Side-chain recognition between a minibinder and a DUF952 protein

The target is a DUF952-domain-containing protein from Dacrymycetaceae.

Target sequence: MSEPTPAPSYIYKILPTAPPTPLPDVFPLSELDRNDGFIHLSVHSQLLRTLSRFFADSEEVSLLKVDYPTVKPQIKWETIKSGEVFPHLYRDLTASDVASWKTLTRRTPGSSGSSNSGWEGALEQSVTEGWLE

Starting binder sequence: GLSPEEVRARYREYGERRNREIIDRELAAAGISPRAARVIAADFTYSFGVTLWLELDDTPLGELLARVERILRRRRRALRRSIARVQEAERAQ

Folding the sequences together gives this model.
Amino acid sequence: MSEPTPAPSYIYKILPTAPPTPLPDVFPLSELDRNDGFIHLSVHSQLLRTLSRFFADSEEVSLLKVDYPTVKPQIKWETIKSGEVFPHLYRDLTASDVASWKTLTRRTPGSSGSSNSGWEGALEQSVTEGWLE
Amino acid sequence: GLSPEEVRARYREYGERRNREIIDRELAAAGISPRAARVIAADFTYSFGVTLWLELDDTPLGELLARVERILRRRRRALRRSIARVQEAERAQ
């Protein structure tokens, strides 16, 4: 189980609902995190699969853009049963760990066949806007 | 009949339906704010989906129903604890 090469600058927390504004000093644990004993985070390349798999019927989610160097000392890169390797955070997530956040809205088809829709389109737009790295 | 993956998919669908029913029933009785209820419902829907996906993939076919029912019982207990925490927080406000 190892950190990717090169290491990411940011990793992401998917929130099913928007966070409070202003962000809480310490984020409450989700049920998934509470059940497993660590905070589930994703690298950029893992977002599409997770959103498509678990949020296919959702109109929107929120993403927290987490500064990886800041959280790295408490990250373990662990293989889950599917064989995928995910970053797991073994401490509370705090507002100071979060570089930025946004609501991501699932796209309706804008131009079928050649345009990306659904979560793929939403993620591509965030890359084009310079937010998702 | 059905392929092993089709059988797993049917039990995932069954589990997801049962989980939604449990969430709806527990939240209808909870007396917590609508916003808190939406947060809990989204949270428990997501966590249950992940758990089903991870645990059923390598569960023997003859054990799928028992595994889903065990997960449902565990998640119902966790749901009730989460509701209780919100009830307490809203009483303090």
């Amino acid at each position: 189980m190892s950190e990717p090469t090169p290491a990411p600058s940011y990793i992401y927390k998917i929130l099913p609902t928007a966070p409070p504004t202003p962000l809480p000093d310490v984020f409450p644990l989700s049920e998934l995190d509470r059940n497993d004993g660590f905070i589930h985070l994703s690298v950029h390349s893992q977002l599409l699969r997770t959103l498509s798999r678990f949020f296919a019927d959702s109109e929107e989610v929120s993403l927290l853009k987490v500064d990886y160097p800041t959280v790295k000392p408490q990250i373990k890169w662990e293989t889950i049963k599917s064989g995928e390797v995910f970053p797991h955070l073994y401490r509370d997530l705090t507002a100071s760990d979060v570089a930025s956040w946004k609501t991501l809205t699932r796209r309706t088809p804008g131009s079928s066949g050649s345009s990306n829709s659904g979560w793929e389109g939403a993620l591509e737009q965030s890359v084009t806007e310079g937010w998702l790295e | 009949g059905l392929s092993p993956e089709e059988v797993r998919a049917r039990y995932r669908e069954y589990g997801e339906r049962r989980n939604r029913e449990i969430i709806d029933r527990e939240l209808a009785a909870a007396g917590i704010s609508p916003r808190a209820a939406r947060v809990i419902a989204a949270d428990f829907t997501y966590s249950f989906g992940v758990t089903l996906w991870l645990e059923l993939d390598d569960t023997p076919l003859g054990e799928l129903l028992a595994r889903v029912e065990r997960i449902l019982r565990r998640r119902r207990r966790a749901l009730r604890r989460s509701i209780a925490r919100v009830q307490e927080a809203e009483r303090a406000q």

All structures and outcomes here are computed, so each verdict reflects a prediction of the interface and none comes from an experiment.

Trial 1 changes E to A at position 13 and L to D at position 54 of the binder, giving a better predicted binder. Position 13, in helix 1, has no lasting contact with the target before or after. In helix 2, L54 only grazes the target's K81, whereas D54 forms a backbone hydrogen bond with that loop residue. A polar side chain may suit this spot better than a little-used leucine, but the gain cannot be assigned to either edit alone. Both are kept in the template, the best design so far, on which subsequent edits are made.

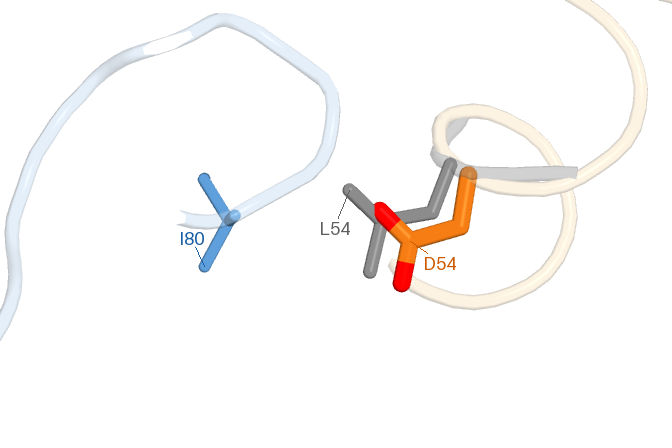
L to D at binder position 54 near the target's I80, with the old side chain in gray, the new one in orange and target residues in blue. In every panel, a dashed line is a polar contact in that particular model; the text counts only contacts that most of the models share.

Trial 2 changes W to H at position 53, in helix 2, and the result is a poorer predicted binder. The tryptophan lies against the target's R53 and F54. Histidine keeps both neighbors and adds a hydrogen bond to that arginine, while the binder's R75 gains one to the target's N35. These bonds apparently do not make up for losing the broad indole face, a good partner for both arginine and phenylalanine. The template retains W53.

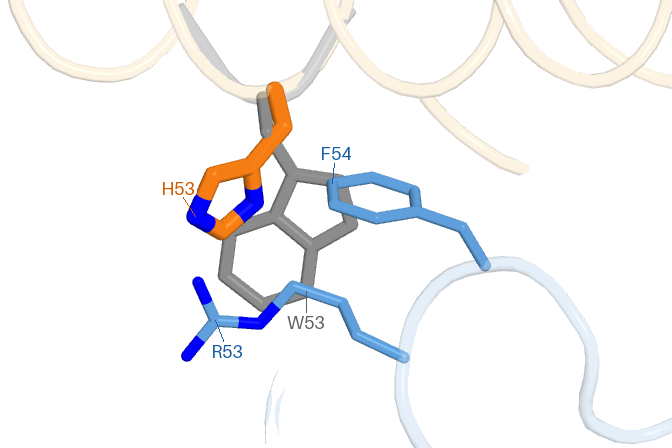
W to H at binder position 53, with the target's R53 and F54.

Trial 3 combines S to N at position 47 with R to Y at position 75. This is a much poorer predicted binder. In helix 2, S47 rests against the target's E31 and L32, but N47 keeps only L32. In helix 3, R75 gives up its salt bridge to E31 for a tyrosine that merely brushes the target's L32 and N35. The binder also shifts on the target, with its D43 losing its packing against E31 and its Y46 leaving L32 for the target's T50. This trial alone cannot show which edit is responsible, and the pair is dropped.

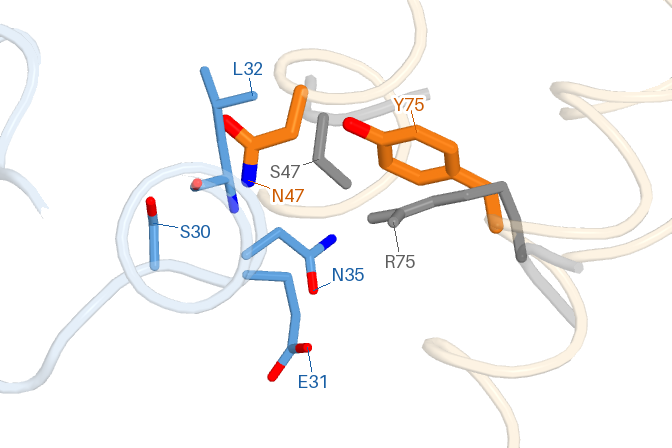
S to N at binder position 47 and R to Y at position 75, with the target's S30, E31, L32 and N35.

Trial 4, D to G at position 24, yields a predicted binder about as good as the template. Neither residue makes a persistent contact with the target from this site in helix 1. The binder's R75 picks up a hydrogen bond to the target's N35, with no evident benefit. The edit is not carried forward.

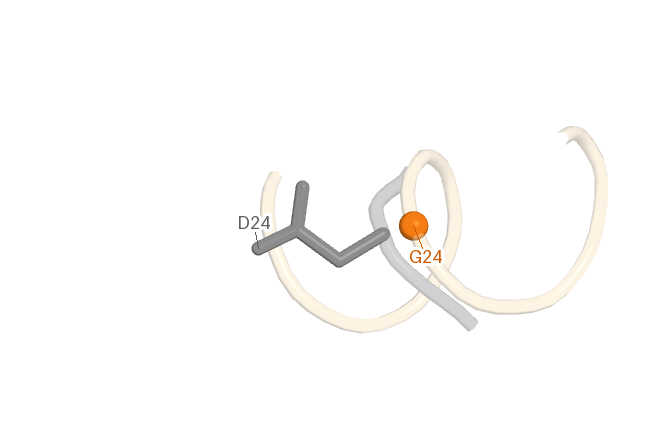
D to G at binder position 24, with no target residue close enough to be drawn.

Trial 5 makes two edits in helix 2, G to I at position 49 and V to W at position 50, and produces a far poorer predicted binder. G49 only skims the target's F54, while isoleucine presses against it. Tryptophan meets the same target residues as valine, L32 and F54. Added nonpolar surface can help where there is a cavity to fill, but here the two larger side chains may crowd an already close fit. Neither enters the template.

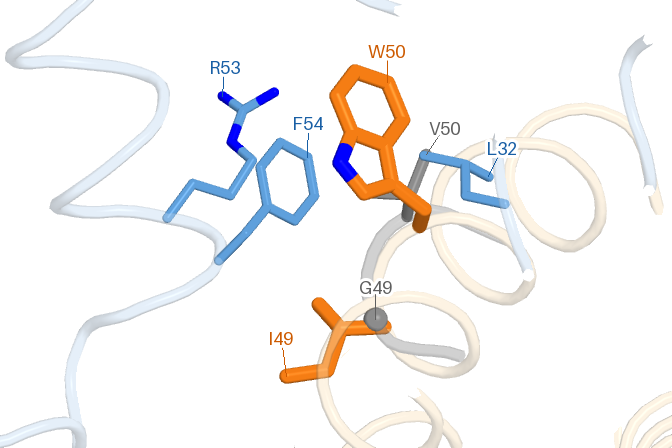
G to I at binder position 49 and V to W at position 50, with the target's L32, R53 and F54.

Trial 6 changes A to R at position 13 and F to M at position 44, leaving the predicted binder essentially level with the template. Position 13 still has no steady partner on the target. In helix 2, methionine lies against the target's E31 just as phenylalanine does, which suggests that this contact does not require an aromatic ring. The template keeps A13 and F44.

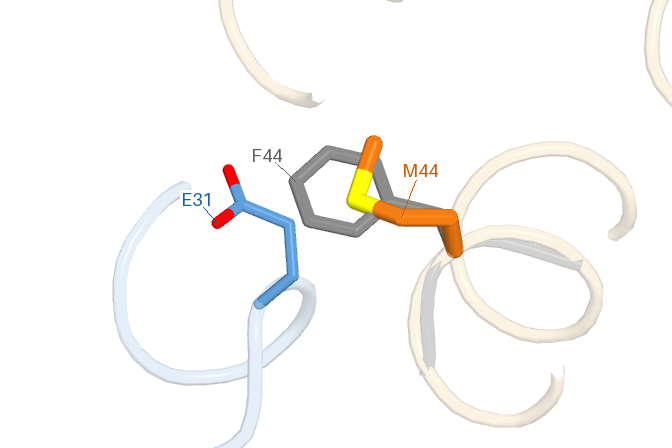
F to M at binder position 44, with the target's E31.

In trial 7, V to K at position 50 makes a poorer predicted binder. Lysine still lies against the target's L32 and F54, so the partners are unchanged. Both are nonpolar, however, and neither can compensate a positive charge. A long, flexible, charged side chain probably suits this patch less well than compact valine, which stays.

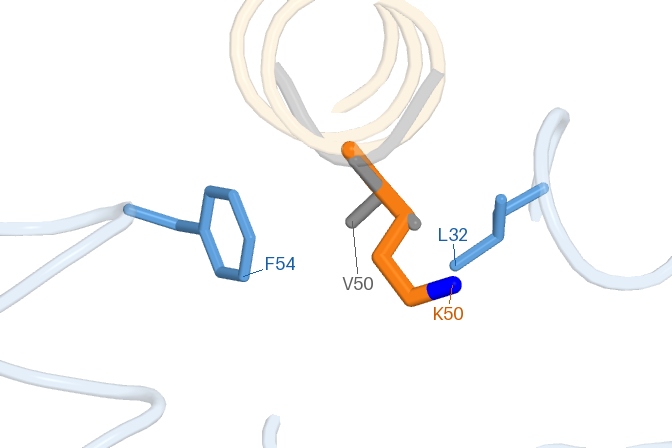
V to K at binder position 50, with the target's L32 and F54.

Trial 8 changes Y to W at position 46, in helix 2, and the design becomes a much poorer predicted binder. The tyrosine sits among the target's P16, L32, F54 and F55, a nonpolar cluster drawn from both loops and helices. Tryptophan touches the same residues, so the contacts alone do not explain the drop. One plausible reading is that the site matches a single ring and accommodates the wider indole badly. Y46 is retained.

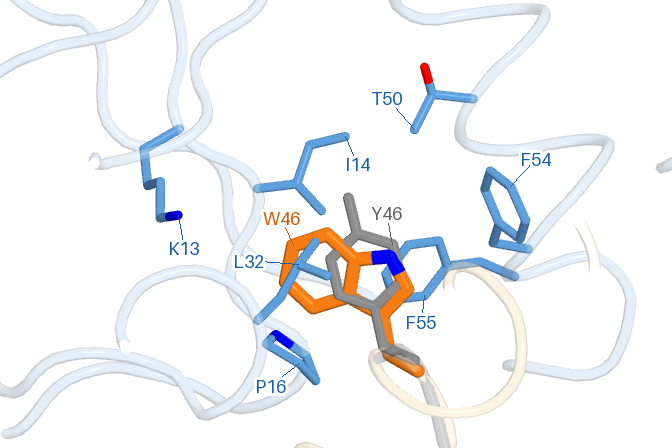
Y to W at binder position 46, with target residues including P16, L32, F54 and F55.

Trial 9 pairs V to F at position 50 with A to H at position 78, and a far poorer predicted binder results. Phenylalanine keeps valine's partners, the target's L32 and F54. In helix 3, A78 hardly reaches the target's E31, whereas histidine lies against it and forms a hydrogen bond. The extra contact does not rescue the design. Bulk at position 50 is again a suspect, although the histidine could also contribute, and both edits are discarded.

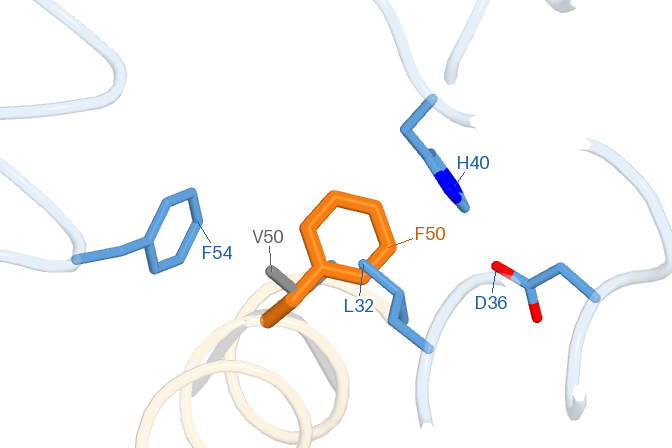
V to F at binder position 50, with the target's L32, D36, H40 and F54.

Trial 10 changes S to H at position 47, which gives a poorer predicted binder. Histidine preserves serine's contacts with the target's E31 and L32 and extends to N35, while the binder's R75 loses its salt bridge to E31. The ring may be too large for this close approach to the target's helix, disturbing the side chains around it. Serine remains in the template.

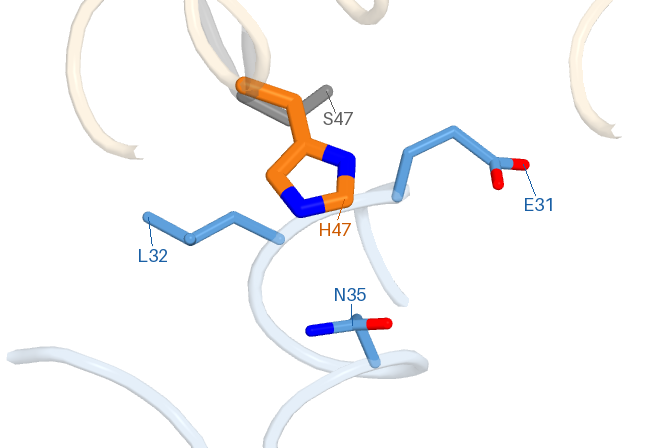
S to H at binder position 47, with the target's E31, L32 and N35.

With W to Q at position 53, trial 11 is a much poorer predicted binder. Glutamine forms a hydrogen bond to the target's R53 but loses tryptophan's packing against both that residue and the target's F54. The binder's R12 also comes near the same arginine, bringing like charges together. Tryptophan, histidine and glutamine thus rank in order of decreasing aromatic surface, suggesting that a flat face matters more here than a hydrogen bond. The edit is set aside.

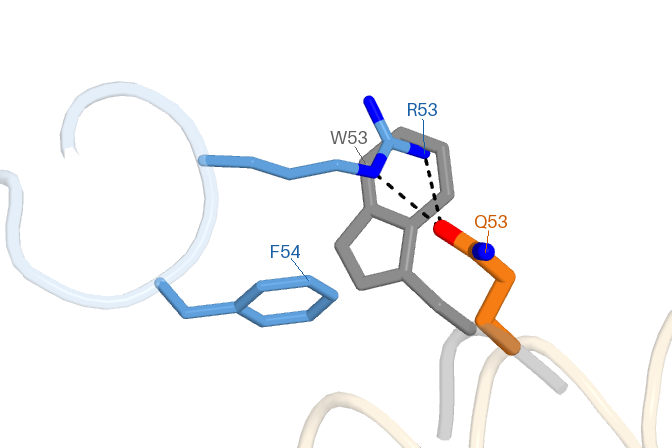
W to Q at binder position 53, with the target's R53 and F54.

Trial 12 makes the edit V to W at position 50 on its own, and the outcome is a poorer predicted binder. Tryptophan keeps the target's L32 and F54 and also reaches its F86, yet the wider reach does not pay. Every replacement tried here is larger than valine, so limited room is a reasonable common explanation. The loss is smaller than in trial 5, implying that isoleucine at position 49 adds a cost in that pair. V50 stays.

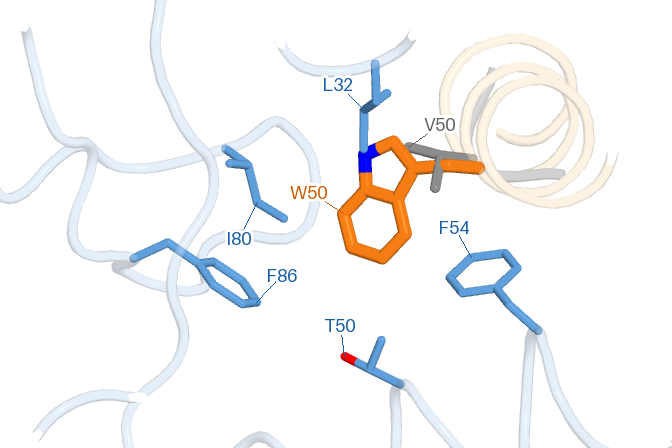
V to W at binder position 50, with target residues including L32, F54 and F86.

Trial 13, G to Y at position 49, gives a far poorer predicted binder. Where glycine makes only glancing contact with the target's F54, tyrosine lies against F54 and R53 and forms a hydrogen bond to that arginine's backbone. The new contacts look favorable and do not account for the result. Glycine's lack of a side chain may be what lets helix 2 settle close to the target, and the template keeps it.

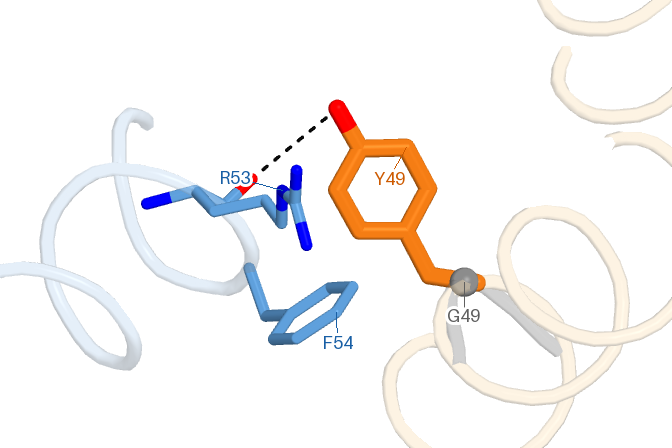
G to Y at binder position 49, with the target's R53 and F54.

Trial 14 changes G to P at position 49 and D to E at position 57, both in helix 2. The predicted binder is again much poorer. Proline rests on the target's F54, and neither acidic residue at position 57 has a stable target contact. The target's E31 loses both its packing with the binder's S47 and its salt bridge with R75. Proline is the likelier cause, since it adds bulk and lacks the amide hydrogen a helix needs, but it is not tested alone. Neither edit is kept.

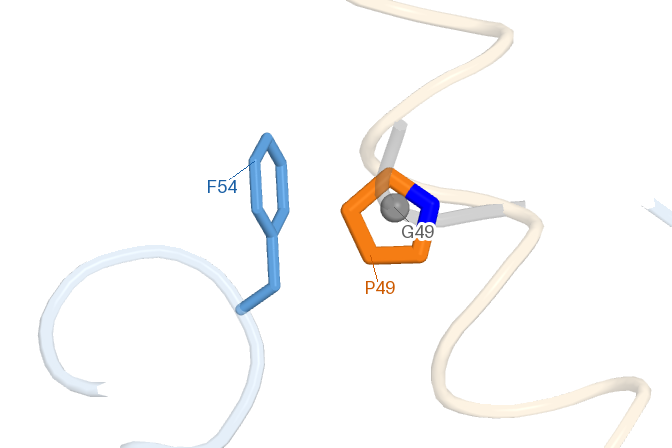
G to P at binder position 49, with the target's F54.

Trial 15 joins A to Y at position 42 with R to L at position 85, producing a far poorer predicted binder. In helix 2, A42 lightly touches the target's P16 and T17, while tyrosine presses on P16. In helix 3, leucine removes a positive charge near the target's R34 and makes no lasting contact itself. Relieving that repulsion would be expected to help, so crowding of the P16 loop is a plausible, though unproven, cause. The template is unchanged.

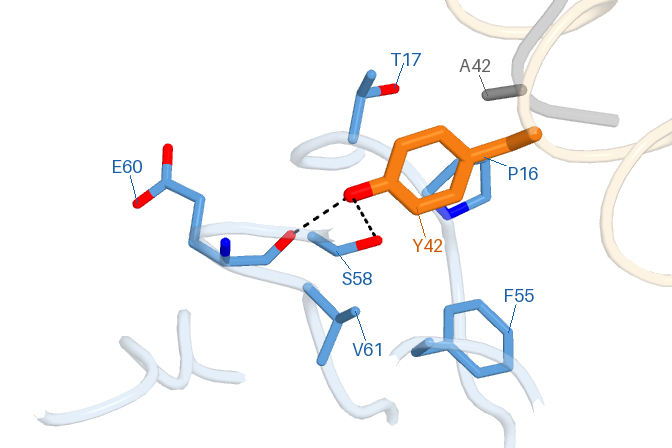
A to Y at binder position 42, with target residues including P16, T17 and F55.

Trial 16 makes the edit R to Y at position 75 alone, and this is a better predicted binder. Tyrosine gives up arginine's salt bridge to the target's E31 but still lies against that residue. The binder's A78 now also packs against E31, and its S47 gains a hydrogen bond to the backbone of the target's L32, although the bond between D54 and the target's K81 is lost. A snugger fit around E31 and L32 seems to outweigh the lost charge pair. The same edit appears in trial 3, so the loss there points to N47, alone or combined with Y75. Tyrosine joins the template.

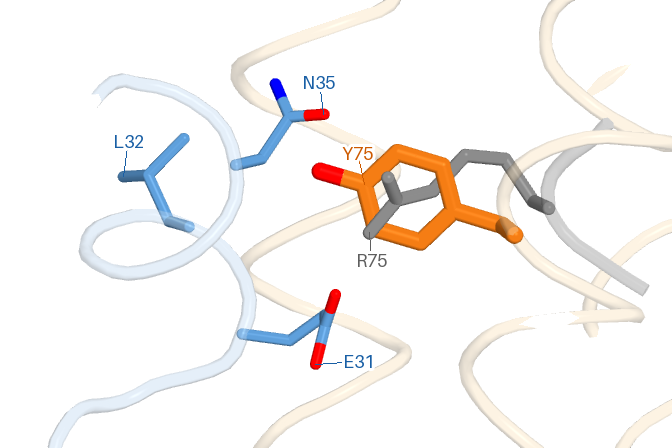
R to Y at binder position 75, with the target's E31, L32 and N35.

The best design overall carries E to A at position 13, L to D at position 54 and R to Y at position 75. It is a far better predicted binder than the starting design, and its interface is modelled with confidence.

Final binder sequence: GLSPEEVRARYRAYGERRNREIIDRELAAAGISPRAARVIAADFTYSFGVTLWDELDDTPLGELLARVERILRRYRRALRRSIARVQEAERAQ

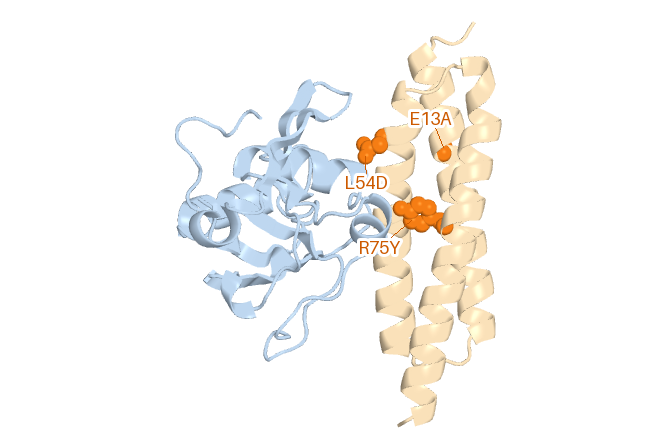
The whole final complex, with the target in pale blue, the binder in pale orange and the side chains that differ from the start as orange spheres.

The predictions favor a binder whose helix 2 fits closely over the target's nonpolar patch at L32 and F54. They favor tyrosine at position 46 among the target's P16, L32, F54 and F55, compact valine at position 50, and broad, aromatic tryptophan at position 53 against the target's R53 and F54. Small residues fare best beside these, with glycine at position 49, serine at position 47 and, less certainly, alanine at position 42.

Around the target's E31, the predictions favor tyrosine over arginine at position 75. The binder's D43 bonds to the backbone of E31, and its A78 and F44 lie against that residue, with methionine apparently tolerated at position 44. Near the target's K81, the preferred design has aspartate at position 54 and a salt bridge from the binder's D58, though neither contribution is isolated. The edits to avoid, on these predictions, are those that add bulk at positions 46, 47, 49 or 50, put charge at position 50, or trade aromatic surface at position 53 for a hydrogen bond.